Mutating a minibinder against a DinB-like protein

A tryptophan with acidic residues close by marks this mostly helical site on the target, a DinB-like domain-containing protein from a Chloroflexota bacterium. The binder is a 69-residue minibinder. Nothing here is measured at the bench: all structures and effects on binding are a model's predictions.

Target sequence: MMQTVDTILDKLDDTREQLLIAIEMLPDEALLEENAIGRFSLADVLAIQAAWEAELVTGLMHLDQGKQPERLLAALADPQTYHQQRYIENKDRSLDSIFNNYQQVRVQVEEWLEEFSEKALNDPQHYPFFKGKSLVKIMGEVTWEQEAQYVSPFSAFAQLWIDSHDAATMTAAAFMPLADLGTENK

Starting binder: NMVRYMIRKAFPGLGITEEQEEEIYNEVKRQLYGEDSEELKGDLDYDNMTFEQFIQVMTIVMELRDAAQ

This is the structural model for those sequences.
Amino acid sequence: MMQTVDTILDKLDDTREQLLIAIEMLPDEALLEENAIGRFSLADVLAIQAAWEAELVTGLMHLDQGKQPERLLAALADPQTYHQQRYIENKDRSLDSIFNNYQQVRVQVEEWLEEFSEKALNDPQHYPFFKGKSLVKIMGEVTWEQEAQYVSPFSAFAQLWIDSHDAATMTAAAFMPLADLGTENK
Amino acid sequence: NMVRYMIRKAFPGLGITEEQEEEIYNEVKRQLYGEDSEELKGDLDYDNMTFEQFIQVMTIVMELRDAAQ
């Protein structure tokens, strides 16, 4: 599936917008609530996503230099360990700091993306150390594919939180138990 | 050095001299750590920065580029 810079930007924006819409009505206390998704708060998930995108940016910088992106490859080889390490590292950060990082690092992804030709982005053999995956496939796994997996759980938590804090229940709450969702499945 | 590479790529078109690169690099350090910090004496080492600090560095470099335009 051939991608251009413009189609990649659209994918990045579309899923990011869906995710942010899912939580836009939540107050800070809801975003910081522990164990909203598995062991994580929504804020924890956003901080971990920002860390993944920082790894992607440094990976893109190494690729632009003609180097193998060792940190990115290590993270991709064991994402469960990566998530746990970033959770520990970020658990005491303020929500404002987390959102600022989350927004700012995406700008860098979009900036560095433009340094790559369509061949470099799409040819699954262009970077042999990606073992049959194109650069755009790697980028998608770290960004829009990962965020797309969060949209439904974020929406479910947001609805549950709103329902539990809005005593006016016009219908029987169709309470759907939160799945035990960690970040174990990409 | 990853940060210096980032600086060189951020200022395209005309390129920058080694002296200009060093001035920008030191300004990035000052904005990250503050004017009187002991960390100003060392290099920015990506392997020893937190992801929060690295994202701040990337943001500062972009802001300096935008201010130069």

That tryptophan is target W112, and the binder's first helix lies against it and against target M61, D64 and Q65. The binder's third helix crosses a nonpolar patch formed by target A54, V57 and V105, with salt bridges to target R93 and E111 at either end. Each trial changes the parent sequence, meaning the best design so far.

1. The mutation is F to L at position 51, in the third helix, where the phenylalanine rests against target A51. It is predicted to be tolerated, with no real gain, so the parent sequence stays. The leucine touches target A51 and A54, which suggests that an aliphatic side chain can stand in for the ring here.

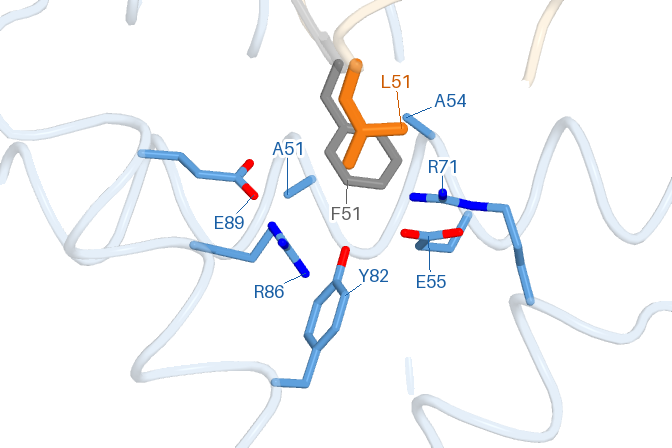
F to L at position 51, with the old side chain in gray, the new one in orange, and target residues including A51, A54 and Y82 in blue. The close-ups each come from a single predicted structure, whose polar contacts are dashed; only those that persist from model to model count as bonds in the text.

2. In the first helix, Y to F at position 5 removes the hydroxyl from a tyrosine that hydrogen-bonds to target D64 and lies against D64, Q65 and W112. The mutation is predicted to be damaging and is dropped. The model cannot place this variant reliably, so its contacts are unknown. A plausible cause is that phenylalanine has no donor for the D64 carboxylate.

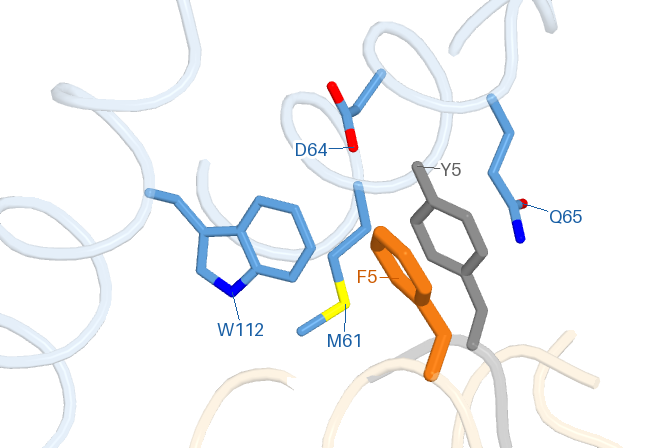
Y to F at position 5, with target M61, D64, Q65 and W112.

3. M to S at position 58 shortens a third-helix side chain that meets target V57 and Q108. This is predicted to be tolerated, and the parent sequence is unchanged. Serine touches only Q108, while binder F54 picks up target V57 and M61, and binder E52 loses its packing against target R93. The neighbouring phenylalanine may make up for the missing methionine.

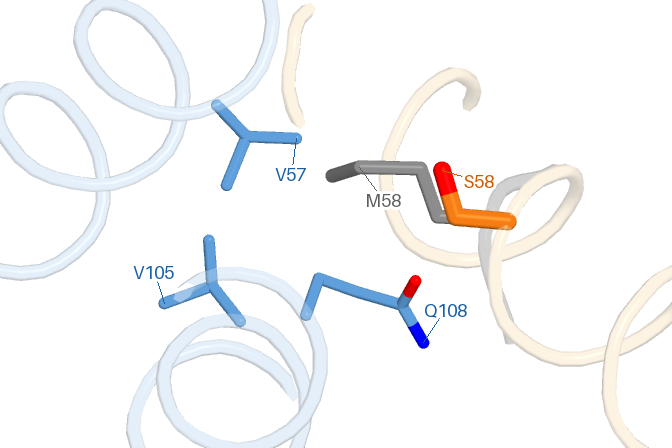
M to S at position 58, beside target V57, V105 and Q108.

4. E to R at position 52 reverses a charge early in the third helix. The glutamate lies along target R93, forms a salt bridge with it and hydrogen-bonds to target S97. The reversal is predicted to be damaging, so E52 stays. No dependable binding geometry emerges, but replacing attraction to R93 with repulsion is a likely explanation.

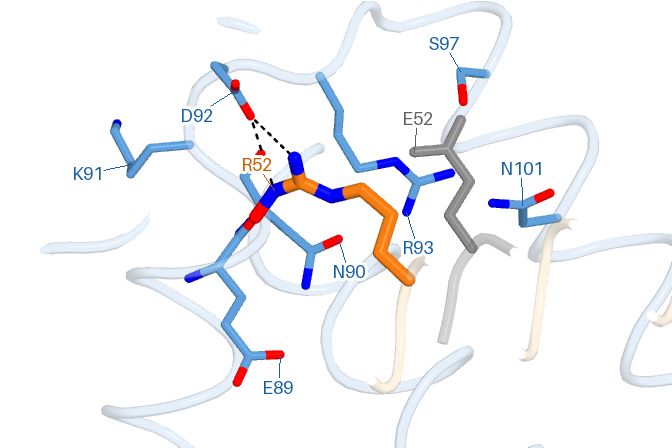
E to R at position 52, among target residues including E89, R93, S97 and N101.

5. With Y to W at position 5, a larger ring replaces the tyrosine that bonds to target D64 and touches Q65 and W112. The prediction is that this is damaging, and it is not kept. The variant's placement is uncertain. Tryptophan can donate a hydrogen bond, but its donor sits elsewhere on a wider ring and may not reach D64.

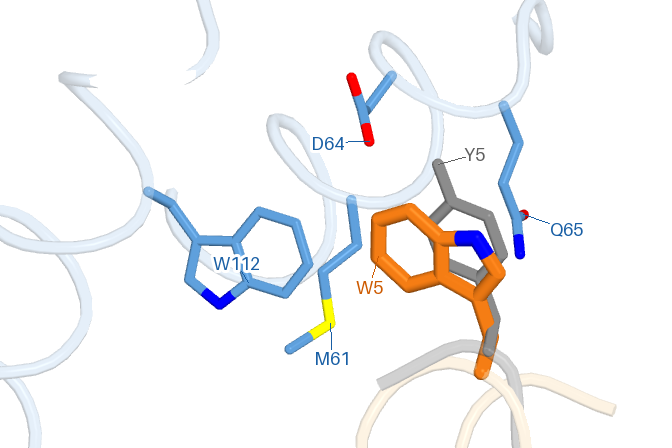
Y to W at position 5, near target M61, D64, Q65 and W112.

6. Y to Q at position 5 puts a flexible amide where the phenol meets target D64, Q65 and W112. Glutamine is predicted to be damaging, and the parent sequence stands. Again the model settles on no trustworthy arrangement. The amide is a possible donor, but it probably lacks the reach and broad flat surface of tyrosine.

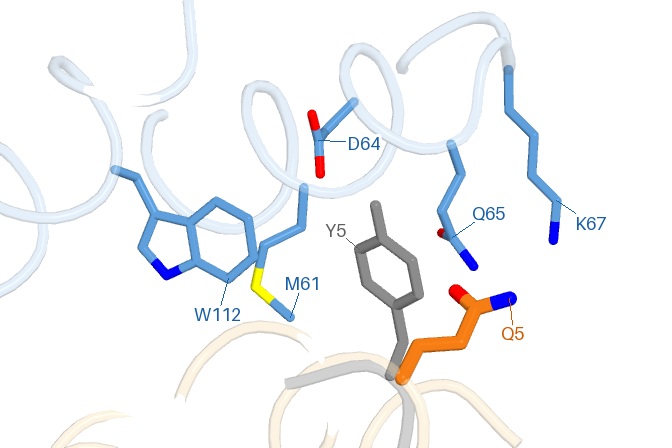
Y to Q at position 5, laid onto the earlier design's pose, with target M61, D64, Q65, K67 and W112.

7. Y to F at position 46 alters a binder loop residue that contacts target T58 and R71 and hydrogen-bonds to R71. Predicted to be tolerated, the mutation brings no clear benefit and is not carried forward. Phenylalanine still touches both residues without the hydrogen bond, so that bond appears to contribute little.

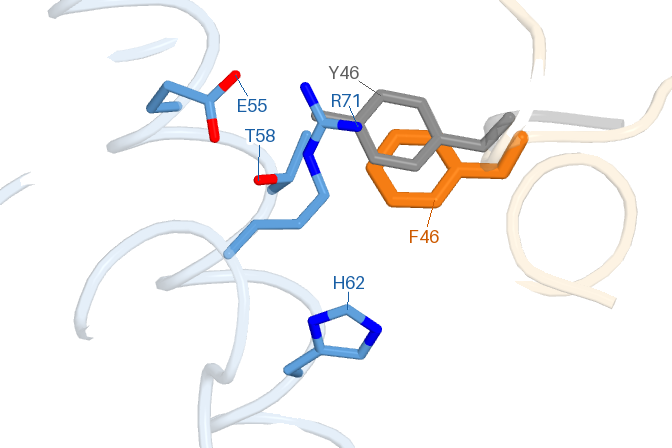
Y to F at position 46, with target E55, T58, H62 and R71.

8. F to Q at position 51 swaps the ring resting on target A51 for a polar side chain. This mutation is predicted to be advantageous, and Q51 enters the parent sequence. Glutamine keeps the A51 contact and adds hydrogen bonds to target E55 and Y82, while binder M2 gains contact with target T58. The likely benefit is that the amide pairs with polar groups that neither phenylalanine nor leucine can satisfy.

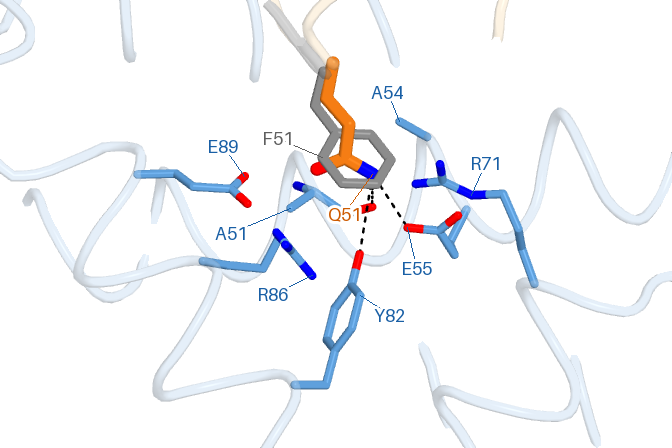
F to Q at position 51, among target residues including A51, E55 and Y82.

9. Y to W at position 46 enlarges the loop residue that sits against target T58 and R71 and bonds to the latter. The larger ring is predicted to be damaging and is discarded. Tryptophan retains only T58, and binder M2 loses its own contact with that threonine. Since phenylalanine is tolerated here, poor fit of the bulkier ring is a likelier cause than the missing hydroxyl.

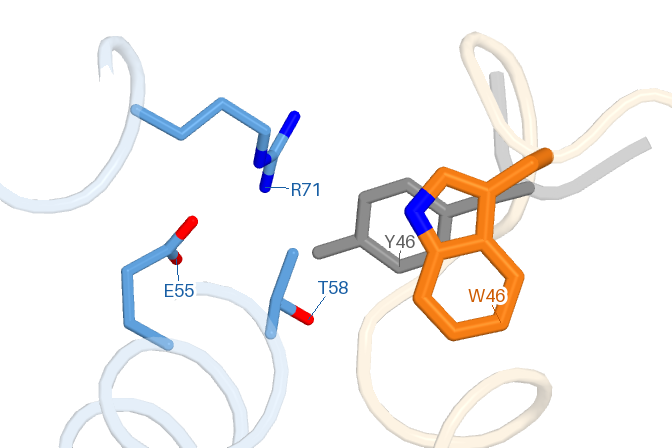
Y to W at position 46, beside target E55, T58 and R71.

10. Y to K at position 5 introduces a positive charge in place of the tyrosine held by target D64, Q65 and W112. The effect is predicted to be severely damaging, and Y5 remains. No reliable contacts can be assigned. Lysine could in principle pair with D64, but a flexible charged chain apparently cannot replace the ring, and it may also repel binder K9 one helical turn away.

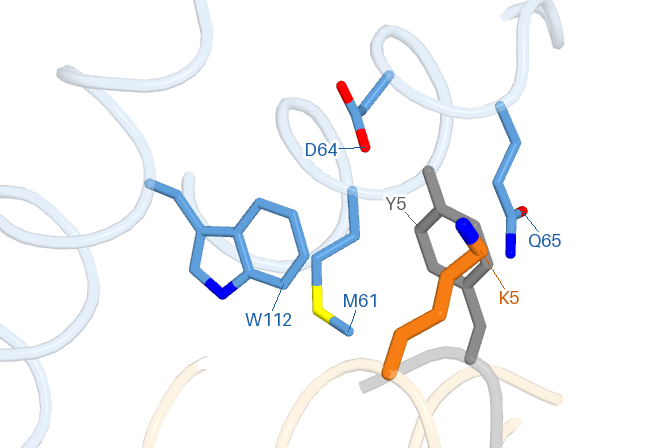
Y to K at position 5, with target M61, D64, Q65 and W112.

11. The mutation is M to V at position 58, where methionine touches target V57 and Q108 and its backbone hydrogen-bonds to Q108. Valine is predicted to be damaging and is not adopted. The modelled complex is too uncertain to yield contacts. Lost bulk alone is an unlikely reason, given that serine is tolerated in the earlier parent sequence. Valine branches next to the backbone, which may crowd the interface or strain the helix.

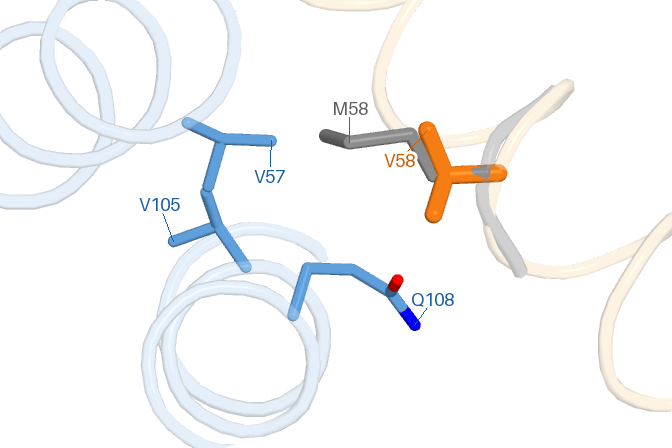
M to V at position 58, near target V57, V105 and Q108.

12. Y to H at position 5 offers a smaller polar ring in place of the tyrosine that bonds to target D64 and lies against D64, Q65 and W112. It is predicted to be damaging, leaving the parent sequence as it is. Histidine keeps the D64 hydrogen bond and the Q65 contact but loses the packing against D64 and W112, while binder M62 gains target Q108. Taken with the other variants here, this suggests that the position needs both a well-placed donor and a ring that reaches W112.

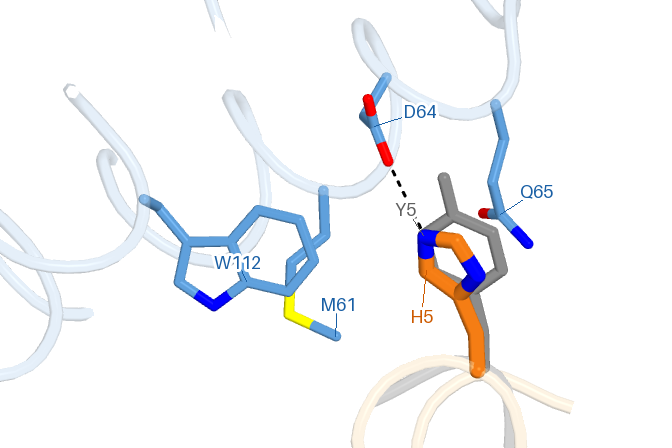
Y to H at position 5, alongside target M61, D64, Q65 and W112.

13. F to R at position 54 replaces a third-helix ring that leans on target T58 with a long, positively charged side chain. The mutation is predicted to be strongly advantageous, and R54 joins Q51 in the parent sequence. The arginine lies near target R71, a like charge, so its own contacts do not explain the gain. Elsewhere, binder Y5 gains target M61, binder Q51 gains target A54, and binder I55 gains target A50. Binder Y46 lets go of target R71, and binder M2 of target T58. A small shift that seats the helices more snugly may outweigh these losses.

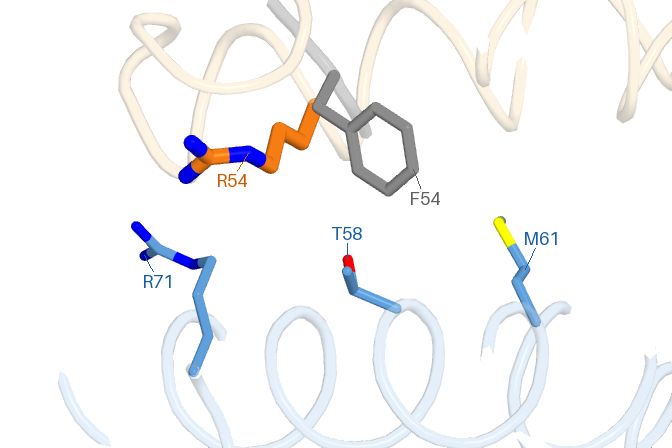
F to R at position 54, with target T58, M61 and R71.

14. I to P at position 55 changes the third-helix residue nestled among target A50, A54, N101 and V105. Proline is predicted to be highly damaging and is rejected. It keeps A54 and V105 and makes a backbone hydrogen bond to target Q108, but gives up A50 and N101. The wider interface rearranges: binder Y5 loses target M61 and binder Q51 loses its bond to the target A51 backbone, while new contacts include binder D47 with target H62. Proline probably both distorts the helix and covers less of the patch.

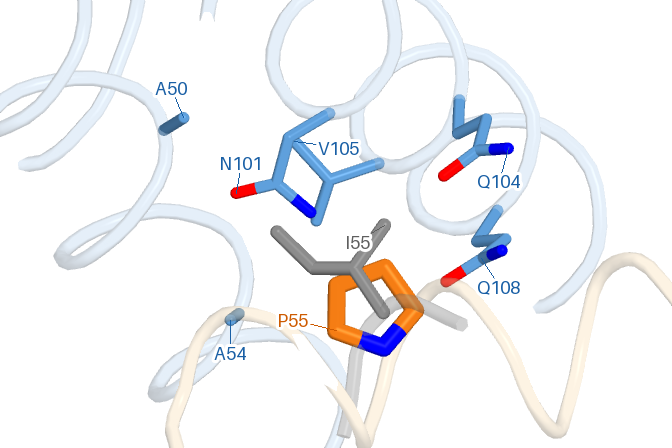
I to P at position 55, among target A50, A54, N101, Q104, V105 and Q108.

15. T to I at position 50 affects the loop just before the third helix, where threonine touches target E89. The exchange is predicted to be tolerated, and with no clear improvement T50 stays. Isoleucine makes the same contact, which implies that the threonine hydroxyl is dispensable.

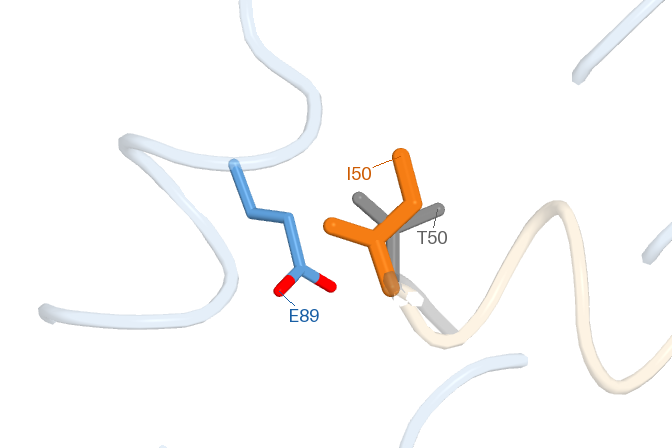
T to I at position 50, next to target E89.

16. R to L at position 54 substitutes a neutral side chain for the arginine near target R71. This is predicted to be damaging, so R54 is retained. Leucine only grazes target T58 and R71. Binder Y5 loses target M61, binder Q51 loses a backbone hydrogen bond to target E89, and binder M2 regains target T58. Binder Y46 trades its bond to T58 for contact with target H62 and a backbone bond to R71. This partial reversal of trial 13 suggests that arginine favors a seating that neither nonpolar residue supports, though why remains unclear.

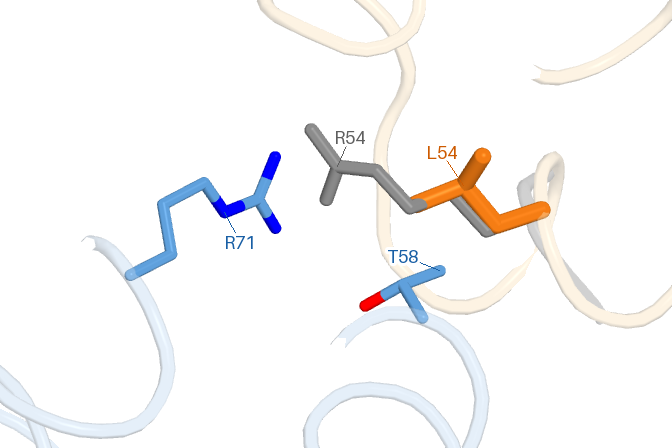
R to L at position 54, beside target T58 and R71.

The best design overall carries F to Q at position 51 and F to R at position 54, a combination predicted to be strongly advantageous relative to the start.

Final binder: NMVRYMIRKAFPGLGITEEQEEEIYNEVKRQLYGEDSEELKGDLDYDNMTQEQRIQVMTIVMELRDAAQ

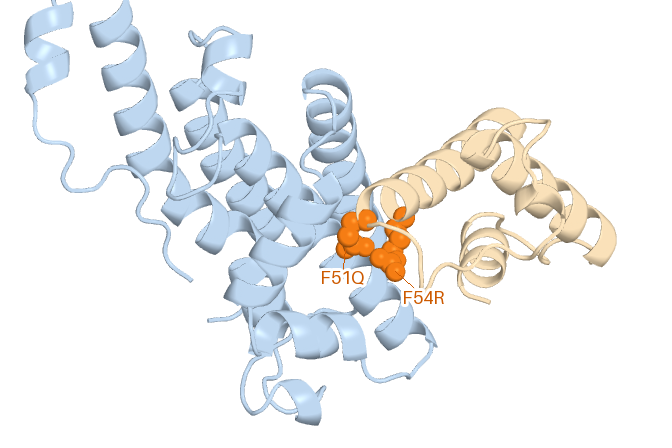
The whole final complex, with the target in pale blue, the binder in pale orange, and the changed side chains Q51 and R54 as orange spheres.

The predictions favor a binder that engages this target with its first and third helices. On the first, they favor tyrosine at position 5, bonding to target D64 and reaching W112, over every replacement tried. On the third, they favor glutamine at position 51 for target E55 and Y82, glutamate at 52 for target R93 and S97, and isoleucine at 55 over the patch around target A54 and V105. Arginine is preferred at 54, perhaps for its effect on the rest of the interface. The modelled salt bridges from binder K9 to target D64 and E115, and from binder R65 to target E111, are untested by mutation.

There appears to be room for phenylalanine at position 46, isoleucine at 50 and serine at 58, although the phenylalanine and serine are tried only in the starting binder. The predictions argue against tryptophan at 46, arginine at 52, leucine or phenylalanine at 54 and valine at 58, and strongly against lysine at 5 and proline at 55.